# Side-chain swaps in an antibody Fv against a CARD domain-containing protein

The target, a CARD domain-containing protein from Clupeocephala: SSVVPGQRQSDKGHFVDRNRKELIDRVSNVVPILDHLLQEKVLKDEQYDDAMAERTAQTKMRFLFSGPLKSAGVRGKDVLLSALKEYEPYLIEDLEEKEG

The starting Fv, with VH and VL each numbered sequentially: VH: QVQLVQSGAEVKKPGASVKVSCKASGYTFTDYQIHWVRQAPGQGLEWMGNILPDSGYANYAEKFKNRVTMTRDTSISTAYMELSRLRSDDTAVYYCAREDELTGLDYWGQGTLVTVSS VL: DIVMTQSPLSLPVTPGEPASISCRSSQNLSRGKSNRNIEWYLQKPGQSPQLLIYKASTRFSGVPDRFSGSGSGTDFTLKISRVEAEDVGVYYCFQSLYNPKTFGQGTKVEIK

Backbone model:
Amino acid sequence: SSVVPGQRQSDKGHFVDRNRKELIDRVSNVVPILDHLLQEKVLKDEQYDDAMAERTAQTKMRFLFSGPLKSAGVRGKDVLLSALKEYEPYLIEDLEEKEG
Amino acid sequence: QVQLVQSGAEVKKPGASVKVSCKASGYTFTDYQIHWVRQAPGQGLEWMGNILPDSGYANYAEKFKNRVTMTRDTSISTAYMELSRLRSDDTAVYYCAREDELTGLDYWGQGTLVTVSS
Amino acid sequence: DIVMTQSPLSLPVTPGEPASISCRSSQNLSRGKSNRNIEWYLQKPGQSPQLLIYKASTRFSGVPDRFSGSGSGTDFTLKISRVEAEDVGVYYCFQSLYNPKTFGQGTKVEIK
Repeated sequence: SSVVPGQRQSDKGHFVDRNRKELIDRVSNVVPILDHLLQEKVLKDEQYDDAMAERTAQTKMRFLFSGPLKSAGVRGKDVLLSALKEYEPYLIEDLEEKEG
Repeated sequence: QVQLVQSGAEVKKPGASVKVSCKASGYTFTDYQIHWVRQAPGQGLEWMGNILPDSGYANYAEKFKNRVTMTRDTSISTAYMELSRLRSDDTAVYYCAREDELTGLDYWGQGTLVTVSS
Repeated sequence: DIVMTQSPLSLPVTPGEPASISCRSSQNLSRGKSNRNIEWYLQKPGQSPQLLIYKASTRFSGVPDRFSGSGSGTDFTLKISRVEAEDVGVYYCFQSLYNPKTFGQGTKVEIK
């Protein structure tokens, strides 16, 4: 079977999609997140280079959501969430509390 | 060419607040994050937090979270750090520094001495 | 919080001789072979800190080639191949990978 037990995505979409605006506005530690996404092959080299070419953390995150993340599937979004929990733990904790 | 110029030294009593300014020139202010780092006399460097000048969102070290506010005014390319409920162990030189995401904290202000004494 | 432990904390050197400063982190700071978030700063007497080395081993613009950085994982080293009088000051390692970002305690290099 293709179904993975314990998948946490809700019917309203993935956590990162639900919190898109806050993630774009508040993530400051974006370069380590992009490095992680490249290492985990969520981003191809070209996509990583395009994201790194954005001038600010906010525009880097916006690029990610507007392009690569749309095609990344649940696995790619899970990898992003994992990186966010590692490098932006207080932001993620705050967002999880607001949803709870 | 790139410069970060900070406001002058301050003498404060315990319980007061201080607001240090950091005026940037020679680059596009909203393209670079500003970090605040302090140094008590004879001691090492301590990271306090940073601000995203484009969105205005700030991140704080937990130690300072309840007492520090970092803001900016993009119209005059200036970042601010305000520390409240001052204690004598807050006596330090406070630095602002620009983050270049490809390298690191590449330009620093001259430092602002804040002395807290009763 | 990530603890960055420097050794030694005080380093008197004879001009022209090499110097070596160790920095150990309480957690692995490498991403694969990347050390993007490890930097070294020098604070000369009476001055603001200045960036010397980024990505653990890359010299910042204008930094003489007698300075070199190396290491990965939890262990990082700054070396000065031949110490000059202008190299005196306090050297700090810094990690920016995890919040709060943290400096080592500093290593004071002075001429003896």

All structures and binding outcomes here were computed predictions, and none was measured.

## VH S to L at position 55 and Y to T at 57; VL N to W at 37

VH S55 had hydrogen-bonded to the backbone of target D25, and VH Y57 to target R26, while VL N37 grazed target P32. The mutant ranked far lower than the starting design, which remained the running best. The mutant could not be placed reliably on the target, leaving the cause unknown.

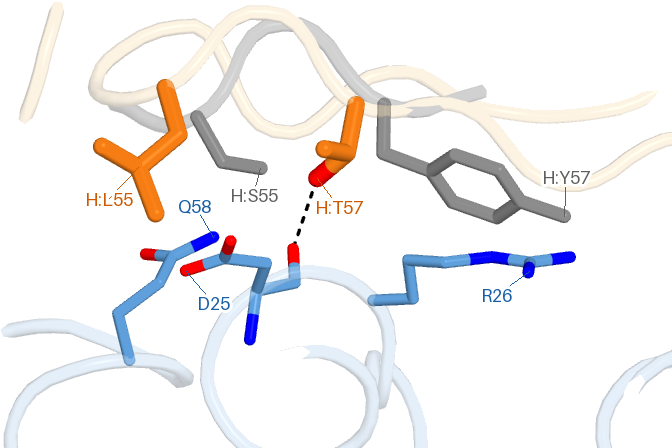
VH S to L at position 55 and Y to T at 57, with old side chains gray, new ones orange, and target D25, R26 and Q58 blue. Only one of the repeated predictions is pictured each time, with dashes for its possible hydrogen bonds; the description keeps to bonds found in a majority of the models.

## VH D to V at position 31, L to E at 52 and E to L at 101

VH D31 had rested against target R55, and VH L52 against target S28. VH E101 had touched target V31 and formed a salt bridge with target K60. The calculation strongly disfavored these swaps. No dependable structure emerged to show which was responsible.

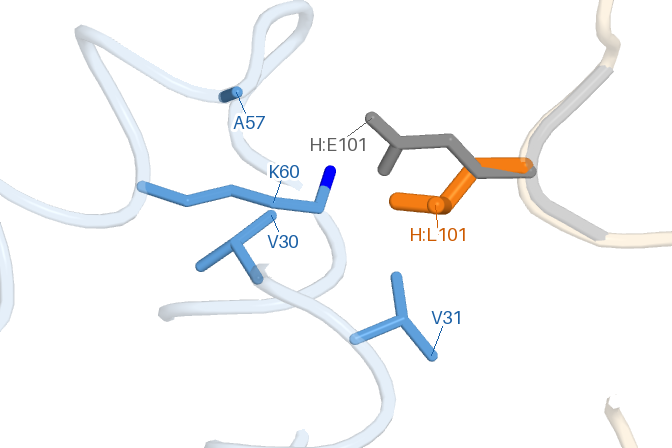
VH E to L at position 101, overlaid on the earlier pose near target V31 and K60.

## VH N to E at position 59 and E to L at 101; VL N to D at 37

These swaps replaced VH N59, a hydrogen-bond partner of target S28, along with the salt-bridging VH E101 and the lightly engaged VL N37. The mutant ranked far below the running best. Its position on the target was too uncertain for contacts to explain why.

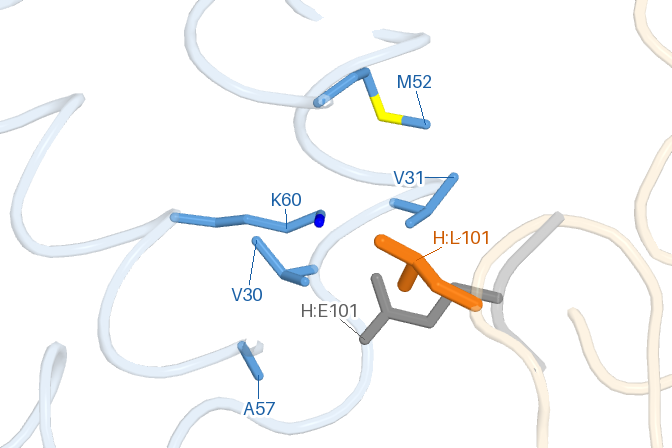
VH E to L at position 101, superimposed on the earlier pose beside target V31, M52 and K60.

## VH L to Y at position 52 and N to G at 59; VL S to E at 96

VH L52 and VH N59 had both met target S28, while VL S96 brushed target N29. The combination was heavily disfavored and yielded no trustworthy binding geometry. Disturbing two partners of target S28 may have been costly, but neither swap was tested alone.

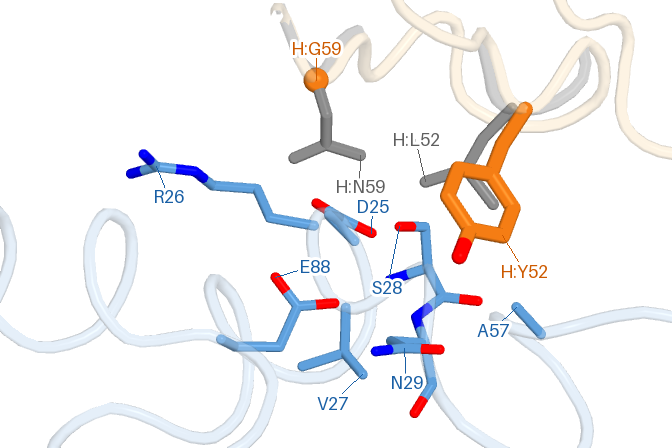
VH L to Y at position 52 and N to G at 59, overlaid on the earlier pose around target R26, S28 and N29.

## VL L to T at position 97 and Y to R at 98

VL L97 had touched target P32 and Y87, its backbone hydrogen-bonding to target N29. VL Y98 had lain against target E86 and Y87, hydrogen-bonding to the former. This mutant ranked lower than the starting design.

VL R98 formed a salt bridge with target E86, and VL K101 gained a hydrogen bond to target N29, but VL T97 kept only the contact with target Y87. The polar gains apparently did not repay the lost packing.

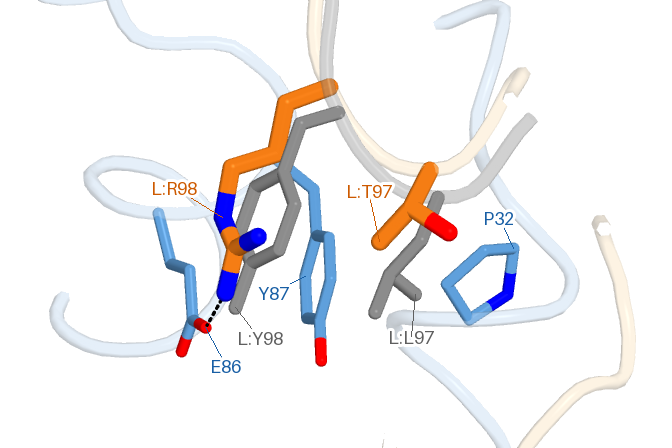
VL L to T at position 97 and Y to R at 98, with target P32, E86 and Y87.

## VL K to Y at position 33

VL K33 had made no lasting contact with the target. The calculation favored tyrosine, and this mutant became the running best. The ring settled against target D35, H36 and Q39, probably adding enough contact to outweigh a lost hydrogen bond between VL R31 and target Y87.

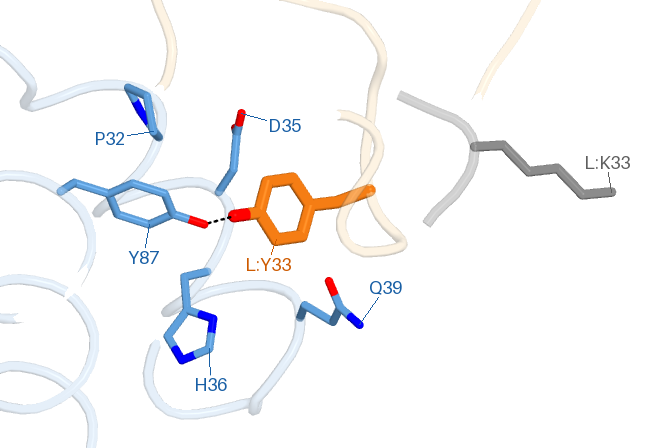
VL K to Y at position 33 near target D35, H36 and Q39, with the old binder overlaid on the new pose.

## VH Y to R at position 57; VL N to H at 37 and N to T at 99

VH Y57 had leaned on and hydrogen-bonded to target R26. VL N37 had only skimmed target P32, as VL N99 had target Y87 and Y90. Together the swaps ranked below the running best.

VL H37 met target V31 and P32, and VL T99 met target Y90. VH R57 gained a salt bridge with target E22 but lay close to the positive target R26, so repulsion may have outweighed these gains.

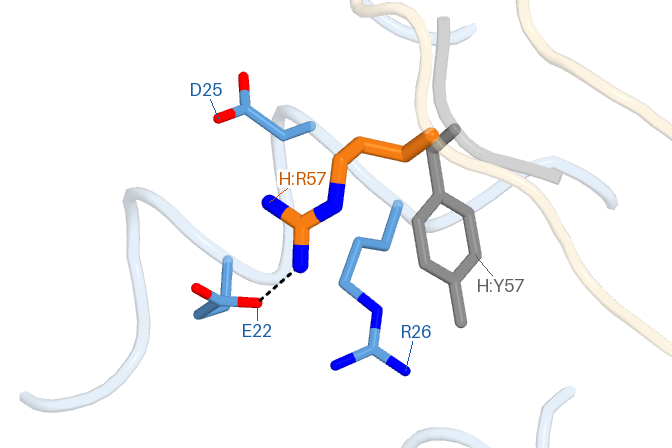
VH Y to R at position 57, with target E22, D25 and R26.

## VH S to T at position 55; VL Y to V at 33 and N to Y at 37

VH S55 had bonded to the backbone of target D25, VL Y33 had covered target D35, H36 and Q39, and VL N37 had scarcely reached target P32. The mutant ranked higher, and all three swaps entered the running best.

VH T55 kept the backbone bond and also touched target Q58. VL V33 made no steady contact, but VL Y37 lay against target V31 and P32 and hydrogen-bonded to target D35. Elsewhere, VL R31 bonded to target Y87 again, and VL K101 to target N29. This mutant alone could not apportion the credit.

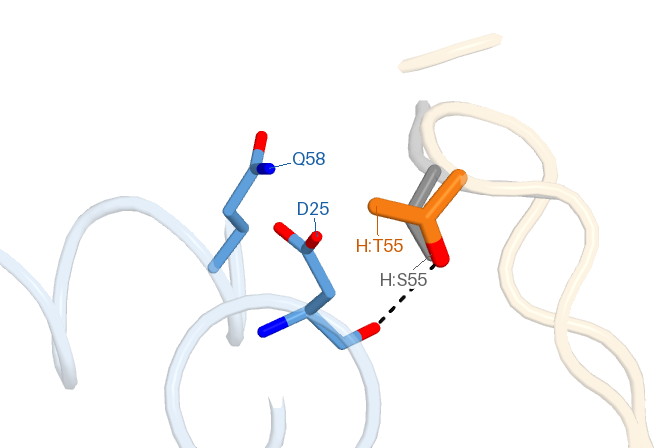
VH S to T at position 55, with target D25 and Q58.

## VL Y to K at position 98

VL Y98 had contacted target E86 and Y87, with a hydrogen bond to the glutamate. The ranking was essentially unchanged, and the running best kept tyrosine. Lysine touched both residues and formed a salt bridge with target E86, seemingly an even trade.

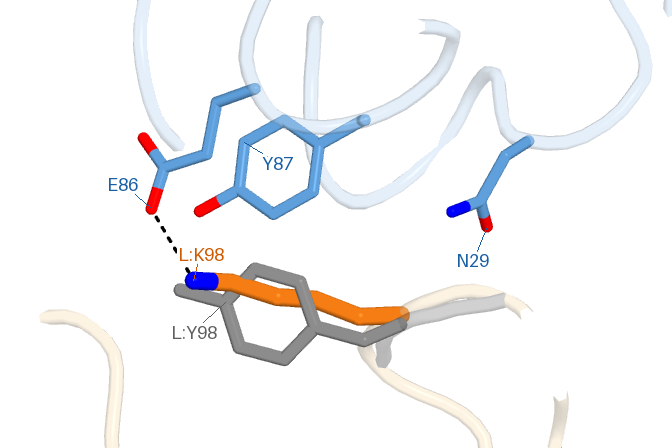
VL Y to K at position 98, with target N29, E86 and Y87.

## VL Y to F at position 37

VL Y37 had set its ring against target V31 and P32 and hydrogen-bonded to target D35. Removing its hydroxyl was strongly disfavored by the calculation. Phenylalanine preserved the packing but lost the bond, suggesting that much of tyrosine's value lay in reaching the carboxylate.

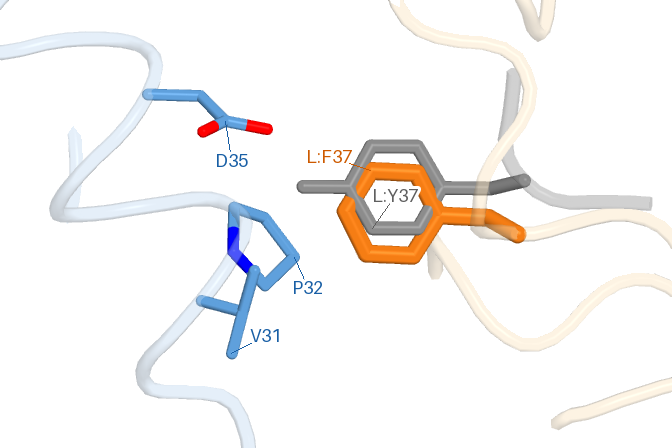
VL Y to F at position 37, with target V31, P32 and D35.

## VL N to D at position 35, Y to L at 37 and Y to T at 98

VL N35 had lacked a steady partner, whereas VL Y37 had hydrogen-bonded to target D35 and VL Y98 to target E86. The mutant ranked far lower. No reliable complex was predicted, though losing VL Y37 plausibly contributed.

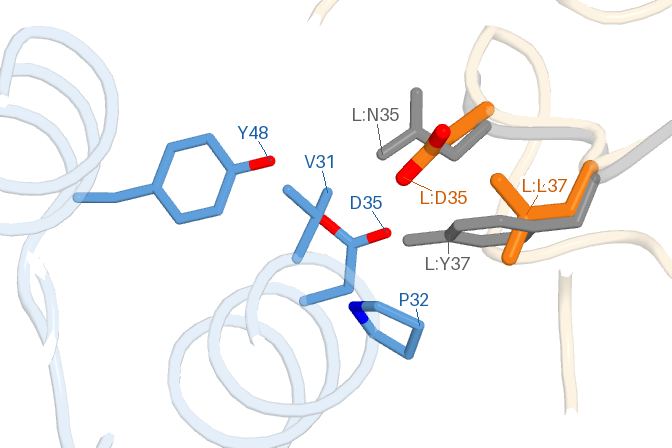
VL N to D at position 35 and Y to L at 37, overlaid on the earlier pose near target V31, P32, D35 and Y48.

## VH T to S at position 55; VL R to Y at 31 and Y to L at 37

Each outgoing residue had made a hydrogen bond: VH T55 to target D25, VL R31 to target Y87 and VL Y37 to target D35. The calculation disfavored the mutant. VH S55 only grazed target D25, and neither new VL residue held a contact, so the decline probably reflected a thinner interface.

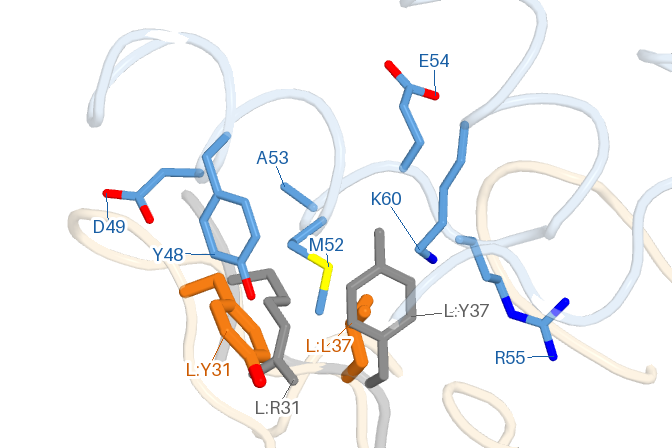
VL R to Y at position 31 and Y to L at 37, with target Y48, M52 and R55 and the old binder overlaid on the new pose.

## VH E to L at position 101; VL K to R at 101

VH E101 had formed a salt bridge with target K60, and VL K101 a hydrogen bond with target N29. The pair of swaps ranked higher and was carried forward in the running best.

VH L101 nestled against target T56 and K60, VL R101 merely brushed target N29, and VH Q33 added packing against target S28. Leucine may have suited the nonpolar parts of threonine and lysine, although neither swap was isolated. It had also appeared in two strongly disfavored mutants, a reminder that a combination's rank need not reflect each member.

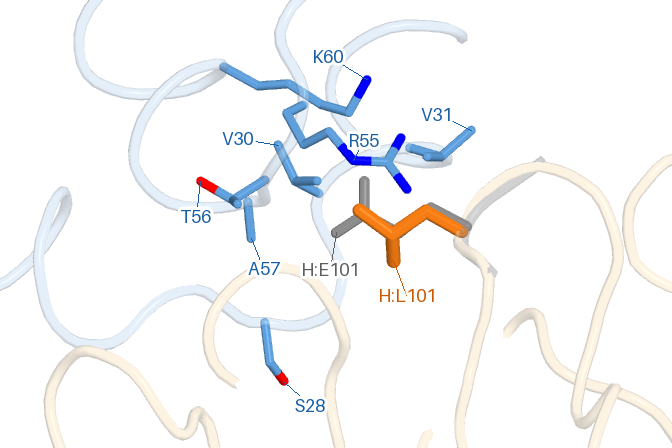
VH E to L at position 101, with target V31, T56 and K60.

## VH Y to L at position 57; VL Y to T at 98

Both tyrosines had combined packing with a hydrogen bond, VH Y57 at target R26 and VL Y98 at target E86. Replacing them put the mutant far below the running best.

VH L57 touched target D25 and R26 without a hydrogen bond, while VL T98 bonded to the backbone of target E86 and touched target Y87. VL R36 lost its contacts with target V31 and Y48. New bonds elsewhere apparently failed to compensate.

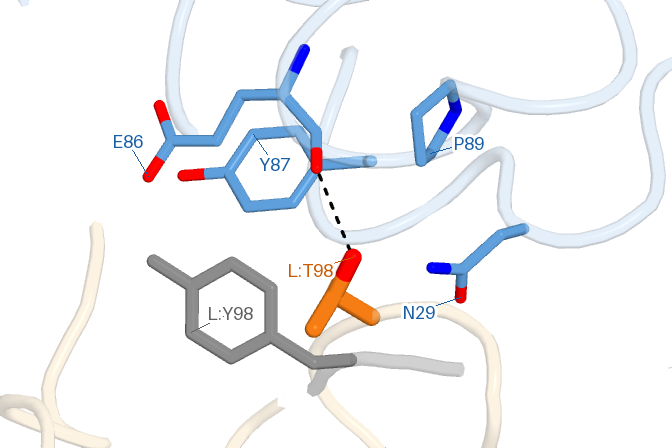
VL Y to T at position 98, with target E86, Y87 and P89.

## VL Y to H at position 37

By now VL Y37 hydrogen-bonded to both target D35 and the backbone of target V31. Histidine was disfavored by the calculation. It still lay against target V31 and P32 but made neither bond, probably because its reach was shorter.

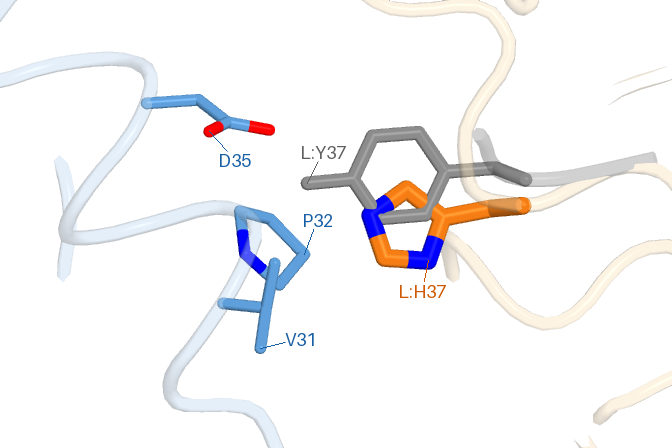
VL Y to H at position 37, with target V31, P32 and D35.

## The swaps carried forward

The overall best ranked far higher than the start, with a confidently predicted interface. It carried VH S to T at position 55 and E to L at 101, plus VL K to V at position 33, N to Y at 37 and K to R at 101.

Its sequence: VH: QVQLVQSGAEVKKPGASVKVSCKASGYTFTDYQIHWVRQAPGQGLEWMGNILPDTGYANYAEKFKNRVTMTRDTSISTAYMELSRLRSDDTAVYYCAREDLLTGLDYWGQGTLVTVSS VL: DIVMTQSPLSLPVTPGEPASISCRSSQNLSRGVSNRYIEWYLQKPGQSPQLLIYKASTRFSGVPDRFSGSGSGTDFTLKISRVEAEDVGVYYCFQSLYNPRTFGQGTKVEIK

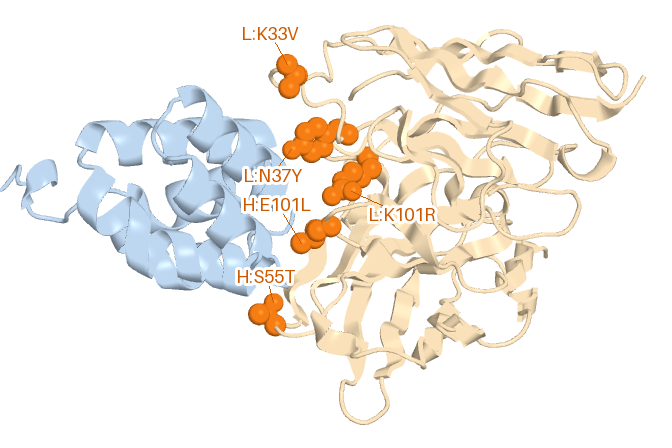
The final complex, with the target pale blue, the binder pale orange and the changed side chains as orange spheres.

The predictions favored side chains that joined packing to a polar bond. The clearest was tyrosine at VL 37, spanning target V31, P32 and D35, where neither phenylalanine nor histidine sufficed. VL 98 accepted tyrosine or lysine against target E86 and Y87. Threonine at VH 55 and leucine at VH 101 were favored, though only tested alongside other swaps.

Retained residues carried much of the remaining modelled interface: VH Q33, L52 and N59 around target S28, VH Y57 at target R26, VL L97 at target P32 and Y87, and salt bridges from VH D31, VL R31 and VL R36 to target R55, E86 and D35, respectively. Combined swaps argued, less directly, against placing positive charge beside target R26, disturbing the partners of target S28, or shrinking the tyrosines at VH 57 and VL 98 together.